Biochemist: The target is an archaeal medium-chain acyl-CoA ligase, possibly just one domain of it: MPDGRIRILDRVDDTIKSGGEWIPSSILESIIVDTTTVANAAVLGKPDDEWGEGPVAAVTPVDDTFEKESVYDQLTKAVEKGQINDWWIPDEIFTLDELPLTSTSKIQKETLRERLDLKHS

The starting design is a 92-residue minibinder: NNFFNEKPTKEEVYEMLRIIMSDPEMRELLYIIVEAARNKKHELYWKASKRLQRRHRRLNIDASHILGSTPAQEKRRFFKIIKQIVKLIISQ

Folding the sequences together gives this model.
Amino acid sequence: MPDGRIRILDRVDDTIKSGGEWIPSSILESIIVDTTTVANAAVLGKPDDEWGEGPVAAVTPVDDTFEKESVYDQLTKAVEKGQINDWWIPDEIFTLDELPLTSTSKIQKETLRERLDLKHS
Amino acid sequence: NNFFNEKPTKEEVYEMLRIIMSDPEMRELLYIIVEAARNKKHELYWKASKRLQRRHRRLNIDASHILGSTPAQEKRRFFKIIKQIVKLIISQ
Repeated sequence: MPDGRIRILDRVDDTIKSGGEWIPSSILESIIVDTTTVANAAVLGKPDDEWGEGPVAAVTPVDDTFEKESVYDQLTKAVEKGQINDWWIPDEIFTLDELPLTSTSKIQKETLRERLDLKHS
Repeated sequence: NNFFNEKPTKEEVYEMLRIIMSDPEMRELLYIIVEAARNKKHELYWKASKRLQRRHRRLNIDASHILGSTPAQEKRRFFKIIKQIVKLIISQ
């Protein structure tokens, strides 16, 4: 039963439950990567006492012209177009030199969560 | 038509504004949100808006007036109302 049991664990890595709704991390990642100064992005759940989880993002810049506000500009436009809900906007955006990758070049979200100290009381 | 996706009524907007202005911390956050909107500081706008929503919810957690709504639906409605409040204040 590797497809059923393993799929549940994969969903925890790829989805964020906040306030009784699921936030699809891949939609947020796609919008963030559309920011021209962003090379890569990962969206994670951060534990939250009131909501279960809240979305946060980690981005790697293309170069030193990157400004975090450009990512928020892109996300705000997506809200205005009805592509995402306004409360899906990440609570924090972390800027990193690199993202941890698997041998198959997938982002290791559990390692990233540990690196960012997103595990809380 | 889903109520939580509809434009907020003037009554909802003014009632929320009155609630916000009654609490010093919420009032301070609203000032920050309005200034962030004026200066197109989107990171500050969203961070302050989320703080305002959390404060409002904590003060009004027993004040649900929409039967069957989820916390996420109420949060969505809240942000729509805040957007209208900001528009109202800036247009003055």

Structural biologist: All structures and binding effects here are model predictions, not experimental findings.

Biochemist: Binder Glu43, in helix 3, rests against target Tyr72 and makes a backbone hydrogen bond to Glu69, whose negative charge is close to its own. If I change Glu43 to Lys, does predicted binding go down?

Structural biologist: Yes, it drops sharply, and no reliable complex emerges. Reversing the charge might be expected to relieve repulsion, but target Lys68 is also nearby and could repel a lysine. We keep the starting design as the baseline.

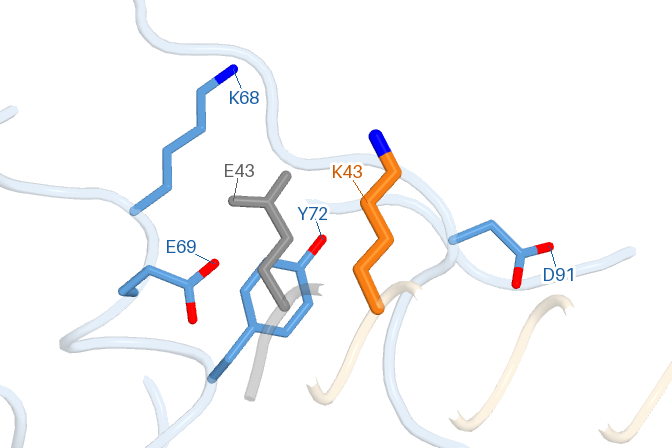
Glu43 to Lys near target Lys68, Glu69 and Tyr72, with the old side chain gray, the new one orange and target residues blue. The close-ups each come from a single predicted structure, whose polar contacts are dashed; the description keeps to bonds found in a majority of the models.

Biochemist: Binder Lys41, in a loop, grazes target Glu69, while Arg76 in helix 4 forms a salt bridge with Glu21 and leans on Trp87. With Lys41 to Tyr and Arg76 to Tyr, how would the binder fare?

Structural biologist: Likely far worse than the baseline, with no convincing placement on the target. Tyrosine cannot replace the salt bridge, which may matter, but either substitution could be responsible.

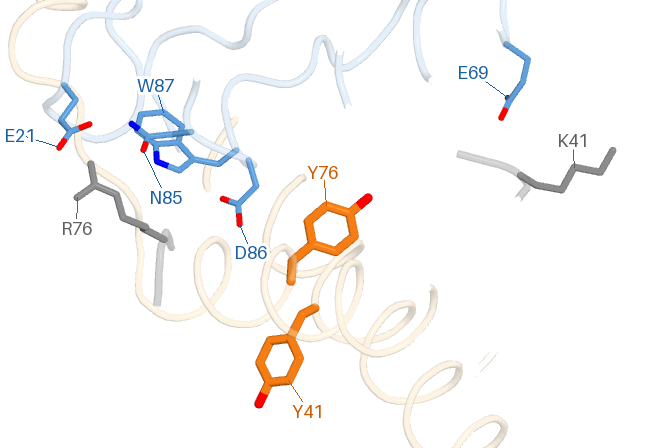
Lys41 to Tyr and Arg76 to Tyr, overlaid on the earlier pose near target Glu21, Glu69 and Trp87.

Biochemist: Binder Arg54, in helix 3, forms salt bridges with target Asp48 and Glu50. Does Arg54 to Ala leave binding intact?

Structural biologist: Yes, it is predicted to be essentially untouched. Alanine sits against Glu50, while elsewhere binder His42 loses hold of target Asp73 and Glu43 gains bonds to Lys68 and Tyr72. That rearrangement may offset the missing salt bridges. The baseline keeps arginine.

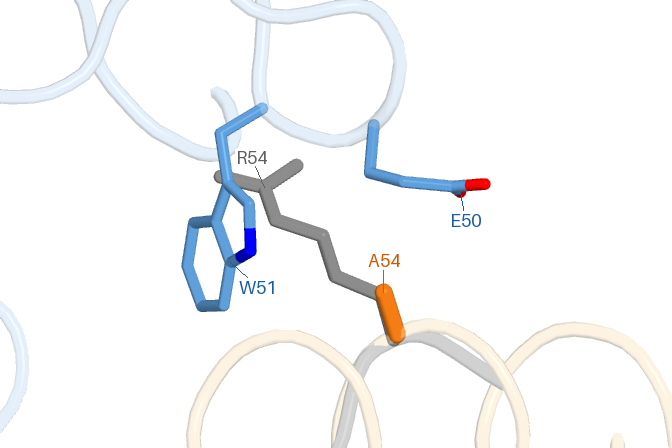
Arg54 to Ala beside target Glu50 and Trp51, with the old binder overlaid on the new pose.

Biochemist: Binder Lys75, in helix 4, lies against target Trp51 and Trp87. Rate Lys75 to Leu: helps, hurts or neutral?

Structural biologist: It is predicted to help, and joins the baseline. Leucine touches the same tryptophans, although binder Lys50 slips off target Ile89. Lysine had no hydrogen-bonding partner on the target, so leucine probably covers the rings without the cost of sheltering an unpaired charge.

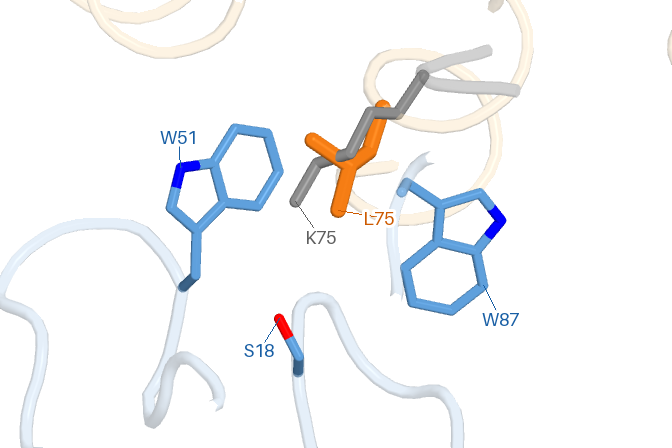
Lys75 to Leu among target Ser18, Trp51 and Trp87.

Biochemist: Back to binder Arg54, paired with target Asp48 and Glu50. True or false: Arg54 to Lys would cost some binding.

Structural biologist: False; predicted binding is retained. Lysine bridges only to Asp48, and binder Arg58 loses its salt bridge to Glu50, but Lys50 gains contact with target Trp87. A positive charge still appears to suit this acidic patch. With no clear gain, arginine stays.

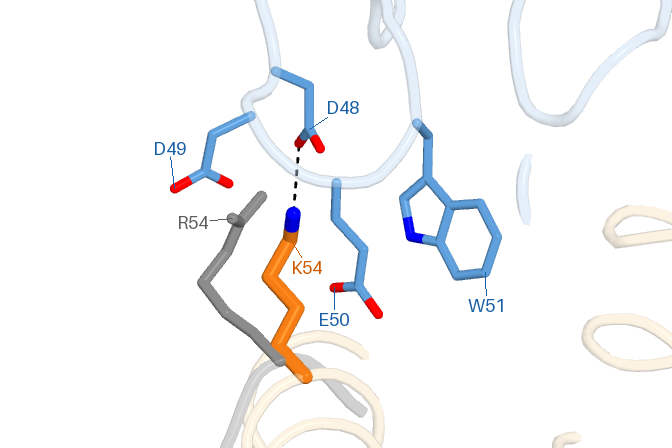
Arg54 to Lys near target Asp48, Glu50 and Trp51.

Biochemist: Imagine changing only Leu75 to Asp, where the binder meets target Trp51 and Trp87. How would affinity compare?

Structural biologist: Predicted affinity is much lower, so leucine remains. Aspartate scarcely reaches either ring, and binder His42 loses its hydrogen bond to target Asp73. A short, negative side chain probably covers too little aromatic surface and is costly to take out of water.

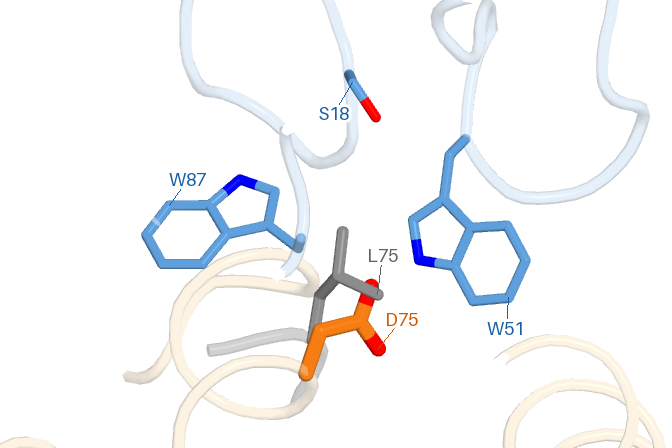
Leu75 to Asp near target Ser18, Trp51 and Trp87.

Biochemist: If I introduce Arg54 to Gln, at the binder position that pairs with target Asp48 and Glu50, does binding go down?

Structural biologist: Yes, the model has it falling steeply, and the baseline stands. Glutamine only brushes those acids, and new contacts from binder Lys50 to target Trp87 do not rescue it. Lost charge cannot be the whole explanation, since alanine was tolerated in the starting design. Perhaps a poorly paired amide is worse than a small side chain.

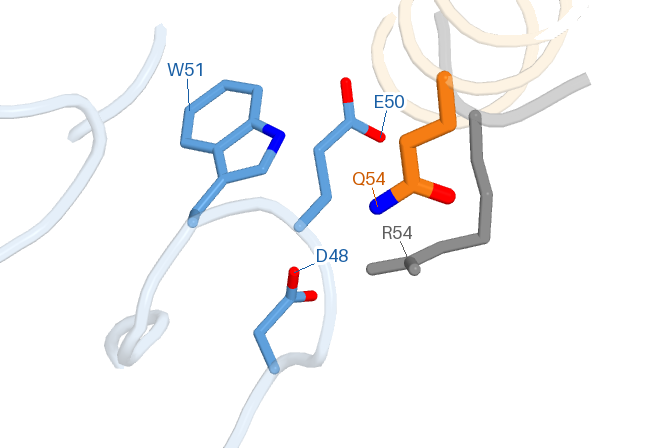
Arg54 to Gln near target Asp48, Glu50 and Trp51.

Biochemist: Binder Arg76 still pairs with target Glu21 and rests on Trp87. Were the binder to carry Arg76 to Asp, how would it fare?

Structural biologist: Likely worse than the baseline, so arginine stays. Aspartate gives up both contacts and sits near the like charge of target Asp86. Binder Ala72 also loses its backbone hydrogen bond to target Gly19, Pro71 leaves Trp51, and Arg54 releases Glu50. I infer that a long, positive side chain helps seat helix 4 between these acids.

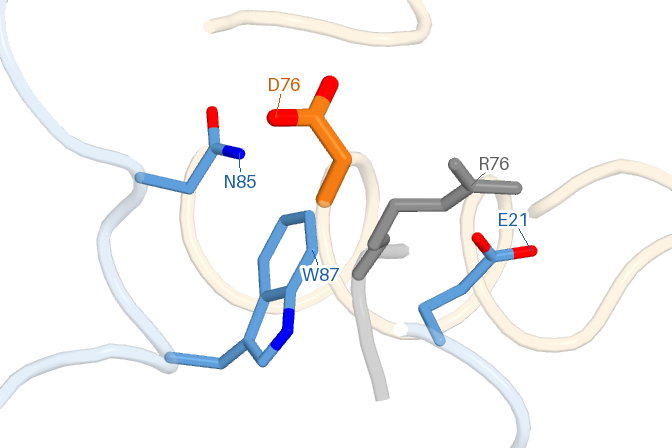
Arg76 to Asp near target Glu21, Asn85 and Trp87.

Biochemist: Binder His42 touches target Tyr72, Asp73 and Thr76 and hydrogen-bonds to Asp73. Glu43 touches Tyr72, and both make backbone hydrogen bonds to Glu69. Do His42 to Tyr and Glu43 to Leu together leave binding intact?

Structural biologist: No, they impair predicted binding and are set aside. The packing and backbone bonds survive, and the like-charge pairing with Glu69 disappears, but so does the hydrogen bond to Asp73. Losing that bond may contribute, though this step cannot separate the substitutions.

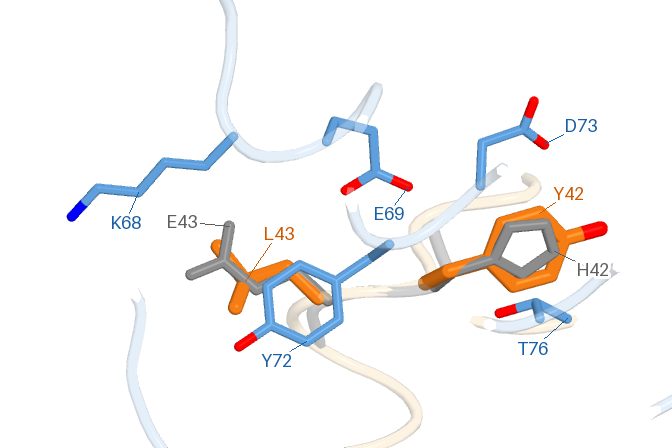
His42 to Tyr and Glu43 to Leu facing target Glu69, Tyr72, Asp73 and Thr76.

Biochemist: Binder Tyr31, in helix 2, has no lasting contact with the target, and loop residue Lys40 just skims target Glu69. Do Tyr31 to Arg and Lys40 to Gly help, hurt or make no difference?

Structural biologist: The pair helps in the predictions, and both enter the baseline. Neither position gains a contact, but binder Trp46 now reaches target Val79, and Lys50 touches Trp87 and hydrogen-bonds to its backbone. Glycine might let the loop settle helix 3 differently, but the effect looks indirect and neither substitution can be credited alone.

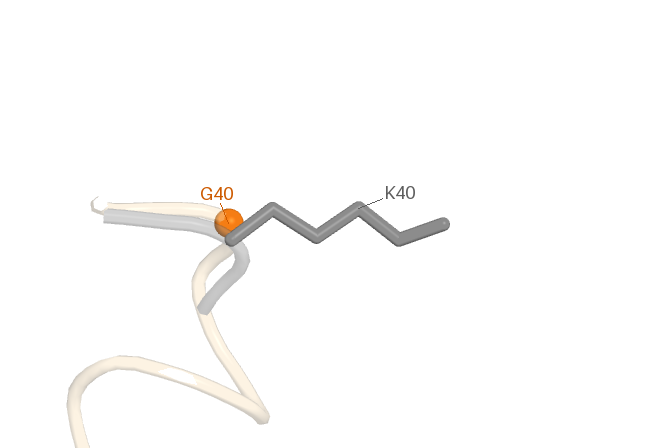
Lys40 to Gly, with no target residue close enough to be drawn.

Biochemist: Binder Arg57, in helix 3, lies against target Trp51. True or false: Arg57 to Phe would cost binding.

Structural biologist: False; modelled binding stays about level. Phenylalanine touches Trp51 and also Glu50, and binder Ala72 picks up target Trp87. Either a flat guanidinium group or an aromatic ring seems able to cover this tryptophan. The baseline retains arginine.

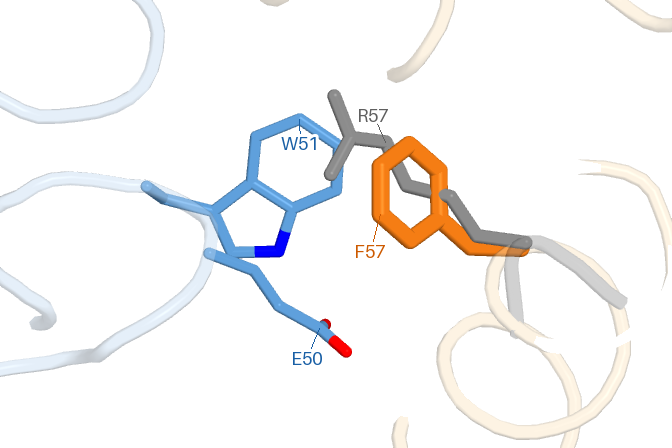
Arg57 to Phe beside target Glu50 and Trp51.

Biochemist: Binder Glu43 still touches target Tyr72 and bonds through its backbone to Glu69. Imagine a version differing only by Glu43 to Asp. How would its affinity compare?

Structural biologist: Computed affinity is far lower, so glutamate stays. Aspartate makes the same contacts, with the same nearby negative charge, while binder Trp46 loses target Val79. That hardly explains so large a drop. Aspartate's shorter reach and weaker preference for helices are possible causes.

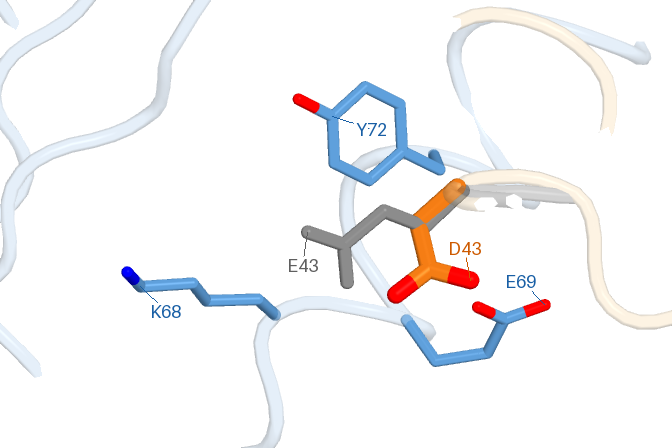
Glu43 to Asp near target Lys68, Glu69 and Tyr72.

Biochemist: Binder Arg54 continues to bridge target Asp48 and Glu50. If I make it Arg54 to Asn, does binding go down?

Structural biologist: Yes, predicted binding drops heavily, with no dependable bound arrangement, and we keep arginine. Asparagine, like glutamine, offers an amide without a positive charge, and it is also a poor helix former. Alanine favors helices, which may partly explain why it was tolerated.

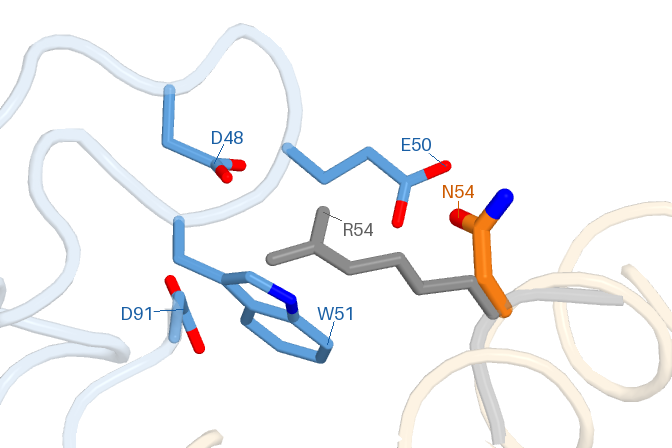
Arg54 to Asn, overlaid on the earlier pose near target Asp48, Glu50 and Trp51.

Biochemist: In helix 3, binder Trp46 hydrogen-bonds to target Thr76 and contacts Val79, Asp86 and Ile89. Lys50 lies along Trp87 and Ile89, bonds to their backbones and pairs with Asp91. How would the binder fare with Trp46 to Val and Lys50 to Val?

Structural biologist: Likely much worse; the model cannot place it with confidence, so the baseline is unchanged. Valines are probably too short to fill this surface, and their side chains cannot make those polar bonds. Each substitution's share is unknown.

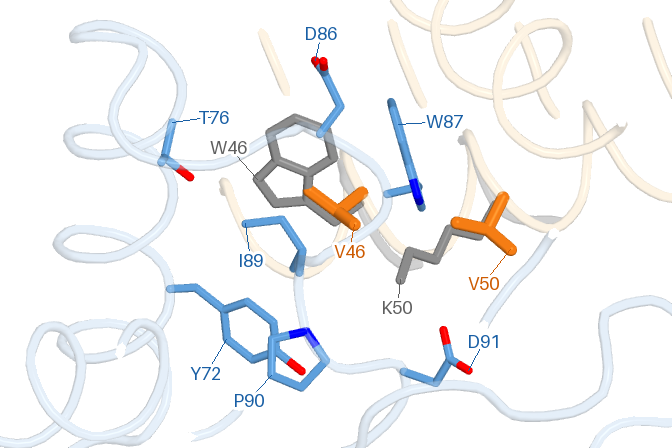
Trp46 to Val and Lys50 to Val, overlaid on the earlier pose near target Thr76, Asp86, Trp87, Ile89 and Asp91.

Biochemist: Binder Lys50 has those same links to target Trp87, Ile89 and Asp91, while Arg58, farther along helix 3, now only grazes Glu50. Do Lys50 to Tyr and Arg58 to Asn leave binding intact?

Structural biologist: No, predicted binding suffers badly, no trustworthy complex forms, and neither is kept. I suspect the loss of Lys50, whose amino group suits backbone carbonyls and an acid, but it is not tested alone.

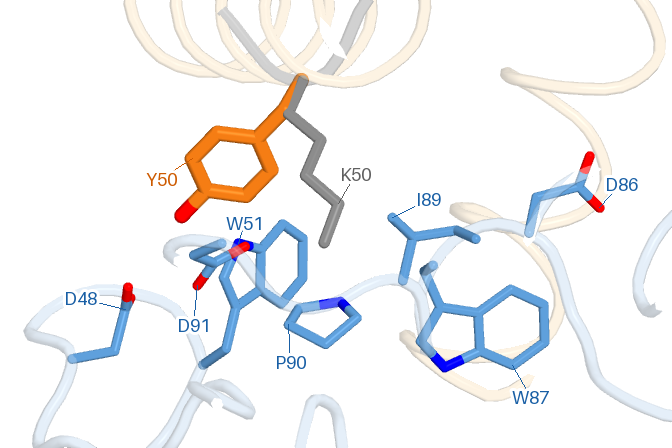
Lys50 to Tyr, overlaid on the earlier pose near target Trp87, Ile89 and Asp91.

Biochemist: Binder Leu75 sits against target Trp51 and Trp87. Rate Leu75 to Arg: helps, hurts or neutral?

Structural biologist: It helps predicted binding and becomes part of the baseline. Arginine keeps both tryptophan contacts and reaches target Ser18, hydrogen-bonding to its side chain and backbone. Meanwhile binder Lys50 lets go of target Trp87, and Pro71 of Gly19. Unlike the original lysine, arginine finds a polar partner, and its flat, positive end probably suits the rings too.

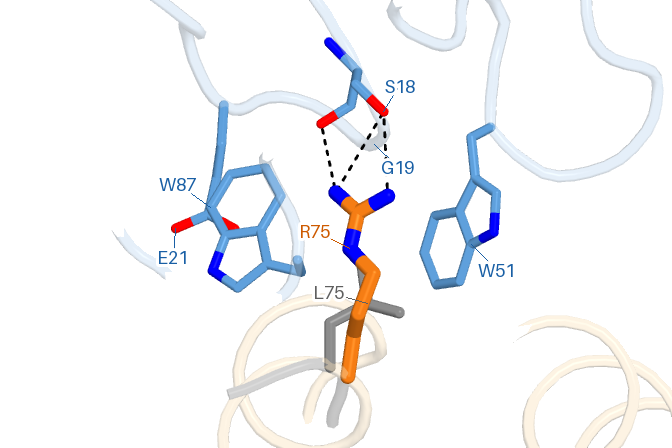
Leu75 to Arg among target Ser18, Trp51 and Trp87.

Biochemist: Which design comes out best overall?

Structural biologist: The one carrying Tyr31 to Arg, Lys40 to Gly and Lys75 to Arg. It is predicted to bind far better than the start, with a confidently modelled interface: NNFFNEKPTKEEVYEMLRIIMSDPEMRELLRIIVEAARNGKHELYWKASKRLQRRHRRLNIDASHILGSTPAQERRRFFKIIKQIVKLIISQ

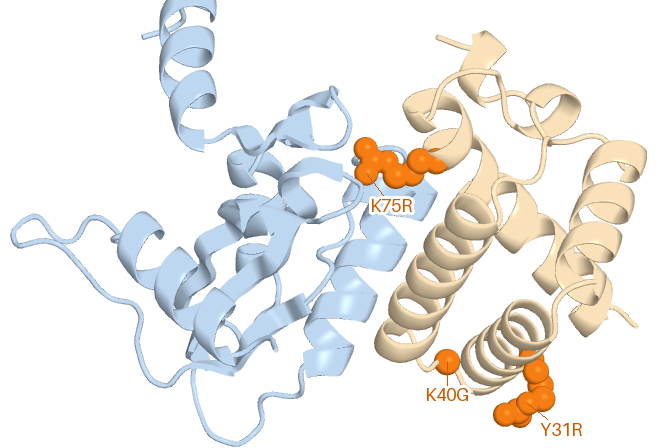
The whole final complex, with the target pale blue, the binder pale orange and side chains that differ from the start as orange spheres.

Biochemist: What does this target want from a binder?

Structural biologist: The predictions favor helices 3 and 4 covering its tryptophans and supplying positive partners for its acids. Binder position 75 should cover target Trp51 and Trp87, with leucine or, better, arginine that also reaches Ser18. Arg76 suits target Glu21, and binder Phe79 rests on Asp86 and Trp87 in the final model, though it is never varied. Position 54 takes arginine or lysine beside target Asp48 and Glu50, or even alanine, and position 57 accepts arginine or phenylalanine against Trp51.

They also favor keeping binder Glu43 and, on the evidence of paired substitutions, His42, Trp46 and Lys50. Away from the main contacts, Arg31 and Gly40 are favored together. Avoid aspartate at binder positions 43, 75 and 76, lysine at 43, and glutamine or asparagine at 54.